A histidine on a β-strand marks the middle of this site on a two-component response regulator from Imperialibacter, with helices and loops on either side. Our binder is a nanobody, numbered sequentially along its chain rather than by an antibody scheme. Every structure and every effect on binding described here is computed, not measured.

Target: MIQETEDQPYLLLADDSEEDADLTARVLRGGKLIEHVVHFYDGAQLLDYVFSSSFRAHPLLLLLDLDMPKTHGLEVLRKMKGDGDKKHIPVVVMSGCSDEGVIKQTYELGVNGFVRKHTQFEKFKEEILHVGEFWLKTNYYPGFWNSRQV

Starting nanobody: DVQLVESGGGLVQPGGSLRLSCAASGFTSRIISMGWFRQAPGKEREFIGAIRWSSGSTFYAVSEWGRFTISRDNSKNTLYLQMNSLRPEDTAVYYCAAAIYAISNDPEQYNYWGQGTLVTVSS

Co-folded model of the target and the binder:
């Protein structure tokens, strides 16, 4: 396979809710913010990929559900932000729980954003669009944005 | 390693139906998801849909509504694509793919690929 200088942009999504993941992907694609979404059912699968030889460098964003079973979202965040080659990847946490102590922990670990998951569809959609518009369209990302310039 | 073999391709008339199969063998316990892609001559490889192997949950490309159905037989490690109401523009090589990390519409996320099976829709 020939690698072009323009890798296709993609988003990492770690969420054990198939419904939330499908909705998130549809909102982002419907808003024309990203075409390719890579969905991991738990944090272990995400970490296995990110630290494997199969990892495609420069995903634009990791959307991380903090409450995934078998995985601590905090442990995913710690491993990502503690690694010199992965810490530049933006991580935005999405959680139905907004415990102040948990929020503080994620910021101490270097999270790039913390967003509450709403149970109401319109609010959930609105927040996903806001996150996507900033990180997928507005934000400058090292190495990748040069290949996306029109 | 995981090996994937597609079968069931062939010539079919417009409006017809065809069922493709993809048998997985080898170290199949590593498979997280399997999917179908197709590539028409001179075009880029196109995502059709995928299935999470553990749950059987499916999702499809936005452009695929109602004509194609993905299913699996977990006991046989076999993925299926049922194609109905076929049209000449469905003519393509159809590929089965398996991923060991995630489920995605991105072909670069798939670690193993079959050789492809040709489907020709023509009078």

The nanobody's CDR3 runs along the strand carrying that histidine, His39, while its CDR2 faces the target's Glu18. Each candidate makes one replacement in the reference, the best design so far, and is compared with it. We begin with the starting nanobody as the reference.

The binder's Ile103, in CDR3, rests against the target's His39, and their backbones share a hydrogen bond. Is the interaction likely to be reinforced by p.Ile103Gln?

Prediction: No, it is likely to be severely undermined, and no reliable pose emerges. Glutamine offers the same backbone groups, so the loss probably lies in isoleucine's hydrophobic, β-branched side chain, which suits an extended strand.

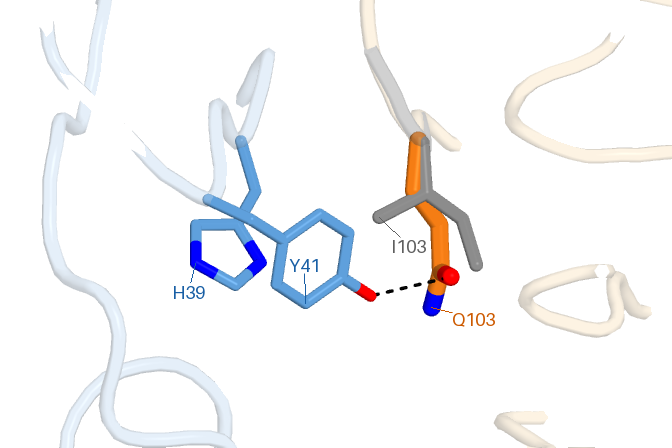
The p.Ile103Gln replacement, with the old side chain in gray, the new one in orange and the target's His39 and Tyr41 in blue. In every panel, a dashed line is a polar contact in that particular model; the text goes by what most predictions agree on, which may be fewer bonds.

Next door, the binder's Ala102 sits against the target's Phe40. Does p.Ala102Met do anything to binding at all?

Prediction: Yes, it is expected to weaken it greatly. The candidate cannot be placed with confidence, perhaps because a space that suits a methyl group has no room for methionine.

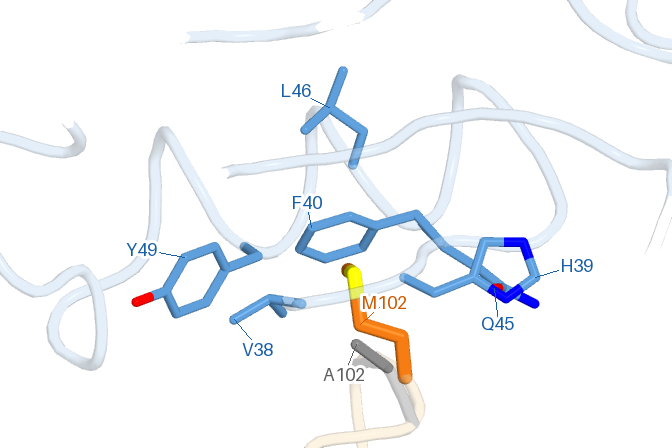
The p.Ala102Met replacement, laid onto the reference pose near the target's Val38, Phe40 and Tyr49.

In CDR2, Arg52 touches the target's Tyr41 and forms a salt bridge with its Glu18. Does binding rise after p.Arg52Trp?

Prediction: No, computed binding falls steeply, leaving the pose uncertain. Tryptophan has no positive charge to offer Glu18, and its rigid rings may fit poorly where a flexible chain lies.

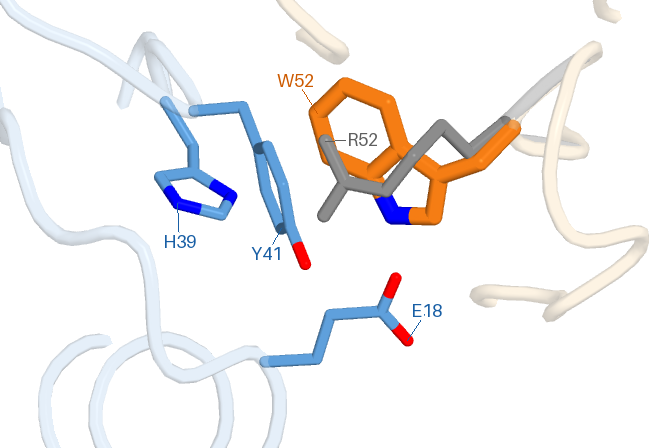
The p.Arg52Trp replacement, overlaid on the reference pose with the target's Glu18, His39 and Tyr41.

The binder's Asn105 hydrogen-bonds to the target's backbone at Glu35 and Val37 and to the Glu35 side chain, while leaning on His36. Is the p.Asn105Asp candidate a weaker or stronger partner?

Prediction: Much weaker, it appears, with no dependable model of the complex. Aspartate keeps the shape but loses the amide's hydrogen-bond donor, and its negative charge is probably unwelcome beside Glu35 and the backbone carbonyls.

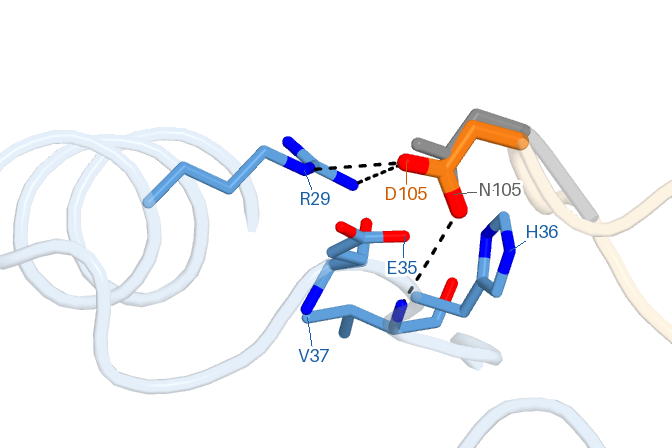
The p.Asn105Asp replacement among the target's Arg29, Glu35, His36 and Val37.

Over in CDR1, Ile32 only grazes the target's Gln45. Is p.Ile32Leu likely to reinforce the interaction?

Prediction: No, it likely undermines it badly, and the nanobody's placement becomes doubtful. So faint a contact does not explain so large an effect, though moving the side chain's branch point might disturb the binder's own loops.

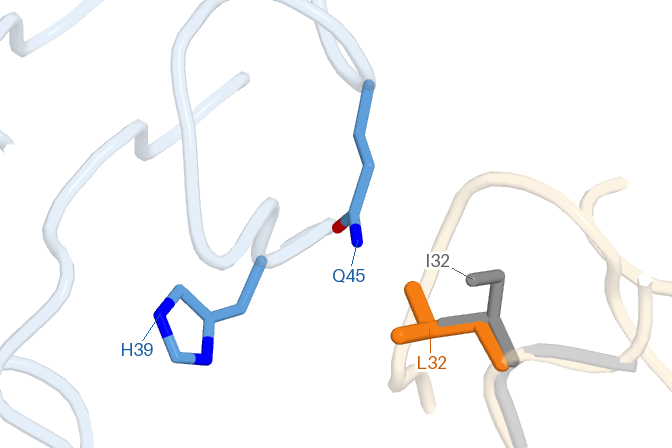
The p.Ile32Leu replacement, laid onto the reference pose beside the target's His39 and Gln45.

Return to the binder's Ile103, paired with the target's His39. Does p.Ile103Asn make any difference to binding?

Prediction: Yes, it weakens modelled binding, though less drastically than glutamine does. Again there is no trustworthy pose. Both amides give up a branched hydrocarbon, which plausibly accounts for the direction, but the contacts do not tell us why asparagine costs less.

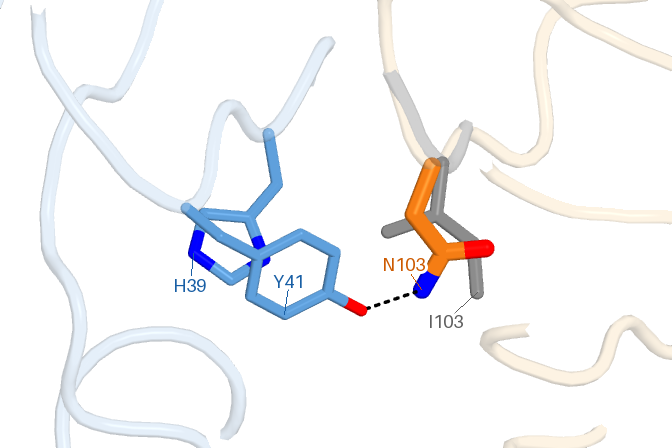
The p.Ile103Asn replacement next to the target's His39 and Tyr41.

Ser55, in CDR2, makes a hydrogen bond to the target's Glu18. Should we expect binding to rise after p.Ser55Thr?

Prediction: Yes, predicted binding rises, and this candidate becomes the reference. Thr55 itself only brushes Glu18, but the binder's Ser57 now settles against that glutamate, and its Phe59 against the target's Asp22. The extra methyl group may help by adjusting how the whole loop sits.

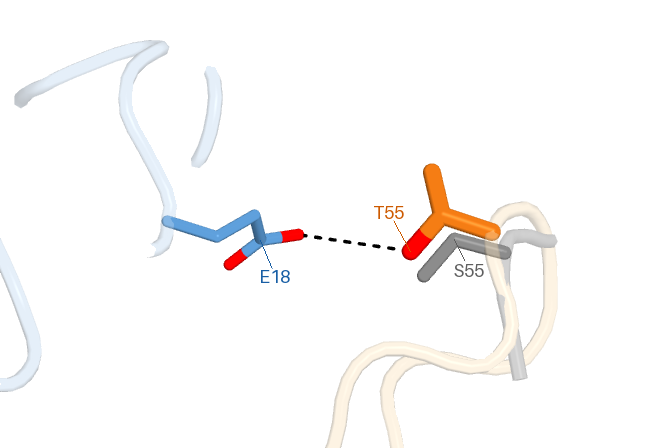
The p.Ser55Thr replacement beside the target's Glu18.

With Thr55 in place, consider again the binder's Ala102, which meets the target's Phe40. Does p.Ala102Gly make a weaker or stronger partner?

Prediction: Far weaker, it appears, and no convincing pose is found. Glycine removes the methyl group and loosens the backbone. Taken with methionine, this suggests a small space that needs filling but is easily overfilled.

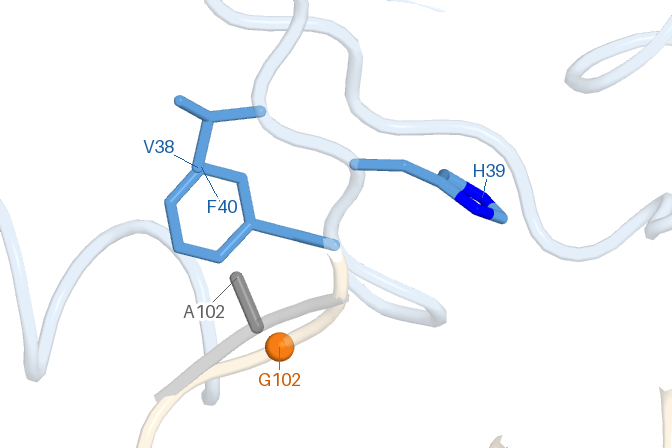
The p.Ala102Gly replacement, overlaid on the reference pose with the target's Val38, His39 and Phe40.

The binder's Asn105 ties into the target at Glu35 and Val37 through hydrogen bonds. Is the interaction likely to be reinforced by p.Asn105Leu?

Prediction: No, it is likely to be heavily undermined, with the arrangement of the two chains unresolved. Leucine is similar in size, but its side chain cannot hydrogen-bond. Like aspartate it lacks the amide donor, which is probably what this spot requires.

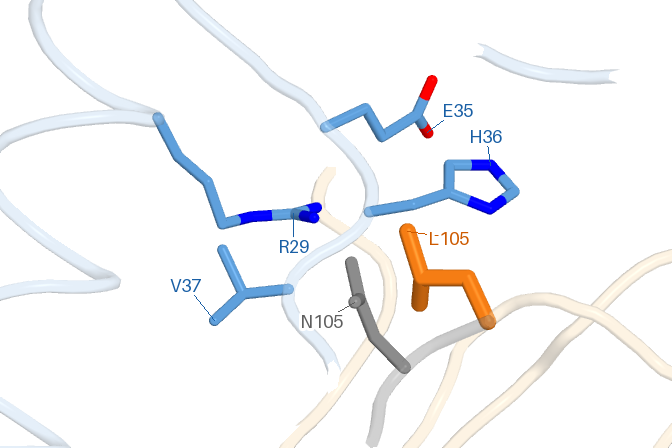
The p.Asn105Leu replacement facing the target's Arg29, Glu35, His36 and Val37.

Further along CDR3, Gln109 lies against the target's Val38 and Tyr49 and hydrogen-bonds to the latter. Does p.Gln109Phe do anything to binding?

Prediction: Not really, it is computed to be about neutral, so Gln109 stays. Phenylalanine still touches Val38 and Tyr49 and also reaches the target's Tyr10 and Arg56, while the binder's Phe59 meets Glu18. However, the hydrogen bond goes, as does the contact between the binder's Asn105 and the target's His36. Gains and losses seem to cancel.

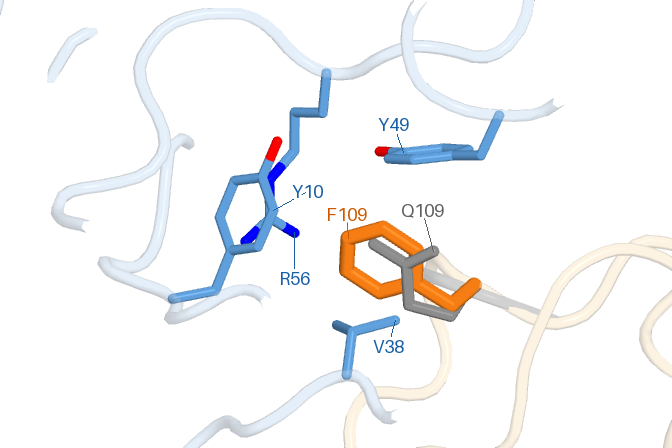
The p.Gln109Phe replacement among the target's Tyr10, Val38, Tyr49 and Arg56.

The binder's Tyr101 lies across the target's Asp48, Tyr49 and Ser52. Does binding go up after p.Tyr101Phe?

Prediction: No, it is expected to fall sharply, and the model offers no secure pose. Only the hydroxyl is removed, and it has no identified hydrogen bond to the target, so the contacts leave this unexplained. A polar tip may simply suit the neighborhood of Asp48 and Ser52.

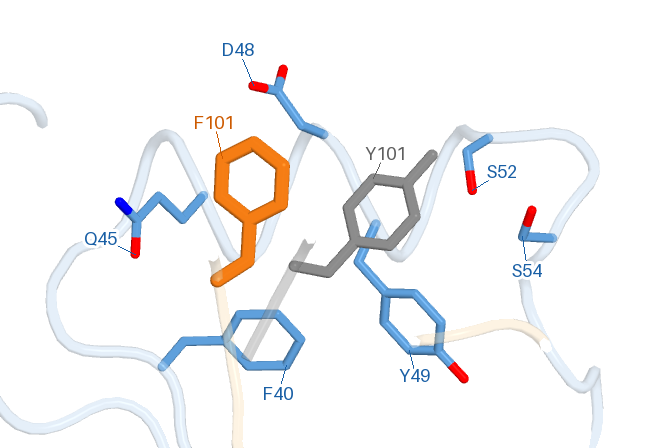
The p.Tyr101Phe replacement near the target's Asp48, Tyr49 and Ser52.

Back at the binder's Gln109, the target partners are Val38 and Tyr49. Is the p.Gln109Trp candidate weaker or stronger?

Prediction: Much weaker, it appears, with no credible docking. Since phenylalanine is tolerated here, an aromatic ring is unlikely to be the trouble in itself. The larger indole probably exceeds the available room.

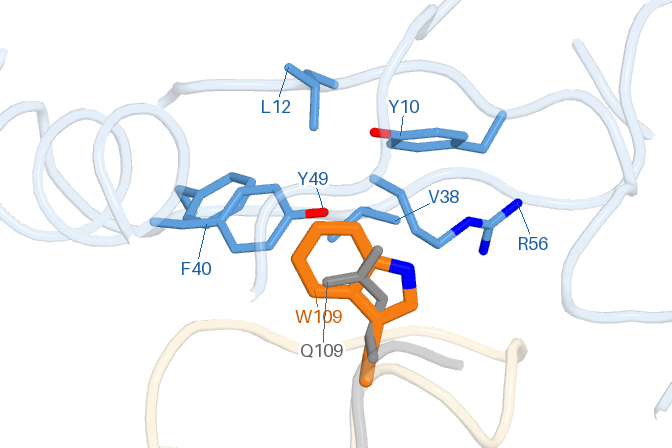
The p.Gln109Trp replacement with the target's Tyr10, Val38, Phe40, Tyr49 and Arg56.

Ser104 of the binder hydrogen-bonds to the backbone of the target's Val37 and nestles against Val38. Is p.Ser104Tyr likely to reinforce the interaction?

Prediction: No, it likely undermines it severely, and the pose is no longer well defined. Tyrosine also has a hydroxyl, but carries it at the far end of a bulky ring, which presumably keeps CDR3 from approaching the strand.

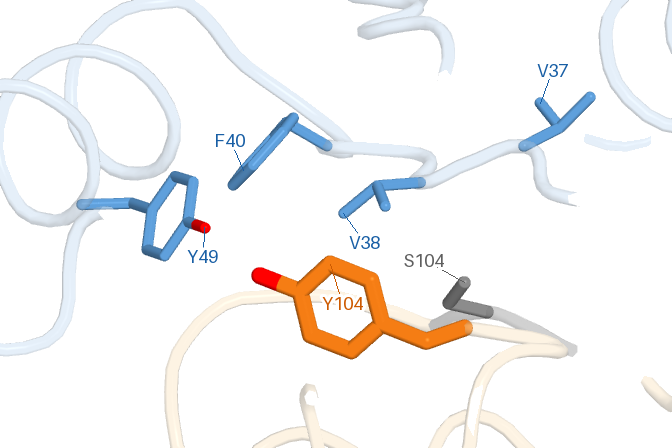
The p.Ser104Tyr replacement, laid onto the reference pose by the target's Val37, Val38, Phe40 and Tyr49.

In the present reference, the binder's Ile32 rests on the target's Gln45. Does p.Ile32Val affect binding at all?

Prediction: Yes, it strengthens modelled binding, and Val32 joins Thr55 in the reference. Valine keeps the Gln45 contact, while in CDR2 Thr55 gains the target's Tyr41 and Phe59 its Glu18. Unlike leucine, valine retains isoleucine's β-branch, so it may preserve the local shape while letting the loops settle closer.

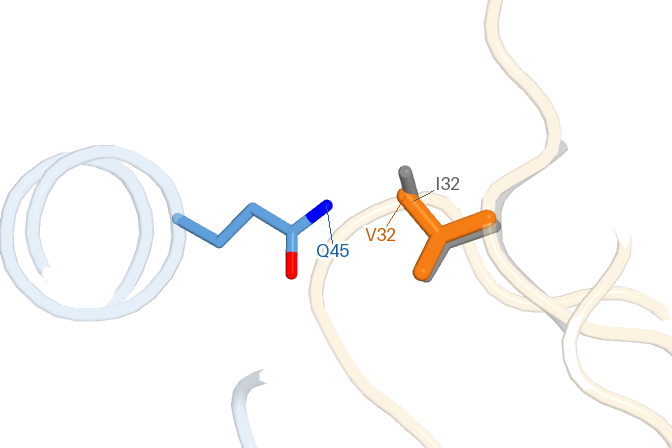
The p.Ile32Val replacement beside the target's Gln45.

The binder's Ala102 still touches the target's Phe40. With Val32 now present, does binding rise after p.Ala102Gly?

Prediction: No, computed binding again falls a long way, without a reliable pose. The apparent need for alanine's methyl group, or its firmer backbone, persists despite the change in CDR1.

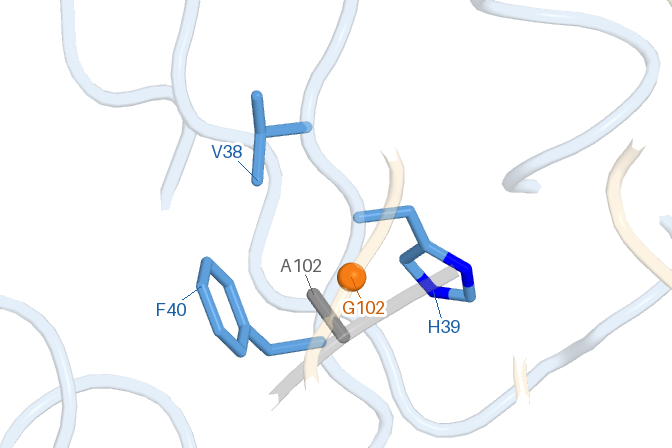
The p.Ala102Gly replacement alongside the target's Val38, His39 and Phe40.

The binder's Ile103 continues to pair with the target's His39 and lean against it. Is the p.Ile103Glu candidate a weaker or stronger partner?

Prediction: Far weaker, it appears, and its position on the target is uncertain. Histidine is often uncharged near neutral pH, so a salt bridge cannot be counted on. Together with glutamine and asparagine, glutamate points to a preference for a hydrophobic, strand-favoring residue.

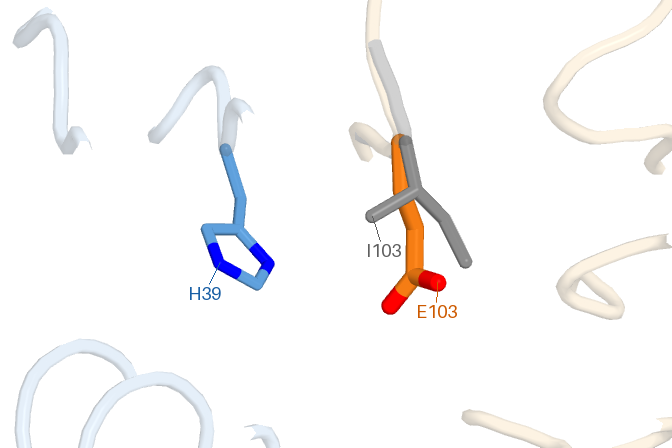
The p.Ile103Glu replacement next to the target's His39.

The binder's Glu108 forms a salt bridge with the target's Arg56 in the starting design, but hardly reaches it in the reference. Is the interaction likely to be reinforced by p.Glu108Leu?

Prediction: Yes, it is likely reinforced, and Leu108 is carried forward. Leucine lies against both Thr5 and Arg56 of the target. It probably trades a marginal charge pair for nonpolar contact, and may also ease repulsion from the target's nearby Glu6 and Asp7.

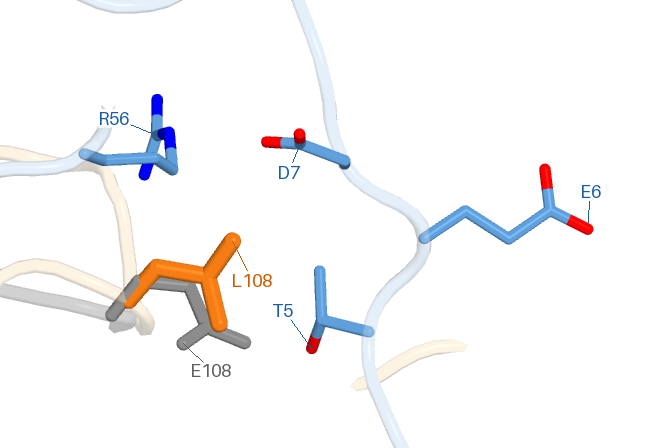
The p.Glu108Leu replacement among the target's Thr5, Glu6, Asp7 and Arg56.

The binder's Tyr101 still covers the target's Asp48, Tyr49 and Ser52. Does p.Tyr101Ser do anything to binding?

Prediction: Yes, it is expected to weaken it greatly, and no clear binding mode remains. Serine supplies a hydroxyl without the ring, and phenylalanine a ring without the hydroxyl, so the position seems to need both.

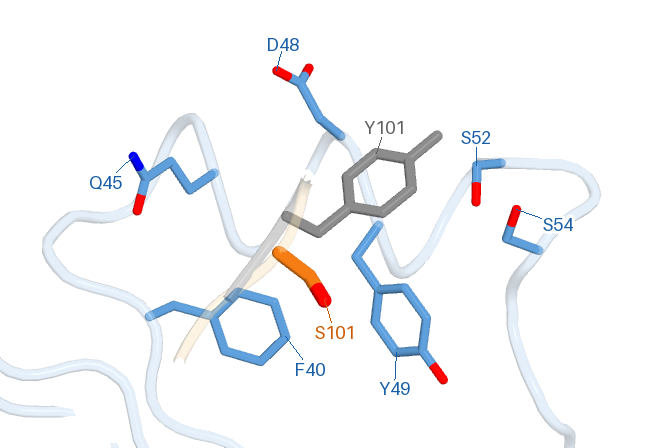
The p.Tyr101Ser replacement, overlaid on the reference pose near the target's Asp48, Tyr49 and Ser52.

The best design overall is p.Ile32Val/p.Ser55Thr/p.Glu108Leu. It is predicted to be a far better partner than the starting nanobody, and its interface is modelled with confidence.

Final nanobody: DVQLVESGGGLVQPGGSLRLSCAASGFTSRIVSMGWFRQAPGKEREFIGAIRWSTGSTFYAVSEWGRFTISRDNSKNTLYLQMNSLRPEDTAVYYCAAAIYAISNDPLQYNYWGQGTLVTVSS

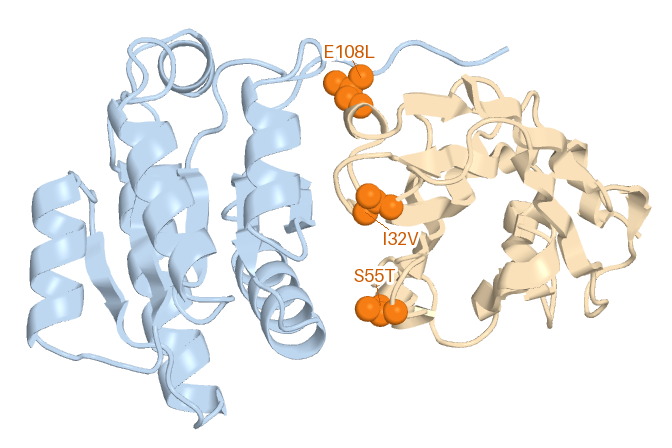
The whole final complex, with the target in pale blue, the binder in pale orange and its Val32, Thr55 and Leu108 side chains as orange spheres.

What, then, does this target want from a binder? The predictions favor a CDR3 fitted closely to the target's strand from His36 to Phe40. That means a small Ala102 against Phe40, a hydrophobic Ile103 paired with His39, and a compact Ser104 and an Asn105 amide bonding to the target's backbone. Beside them, the binder's Tyr101 is favored with both ring and hydroxyl.

Around this core, the predictions favor a positive Arg52 facing the target's Glu18, and Thr55, which in the final model hydrogen-bonds to that glutamate and touches the target's Tyr41. They also prefer a small, β-branched valine at binder position 32 and a nonpolar leucine at 108, while 109 accepts glutamine or phenylalanine about equally.

In the binder, they argue against glycine or methionine at 102, amides or an acid at 103, a bulky ring at 104 and loss of the donor at 105. They likewise disfavor trimming Tyr101, leucine at 32, and tryptophan at either 52 or 109.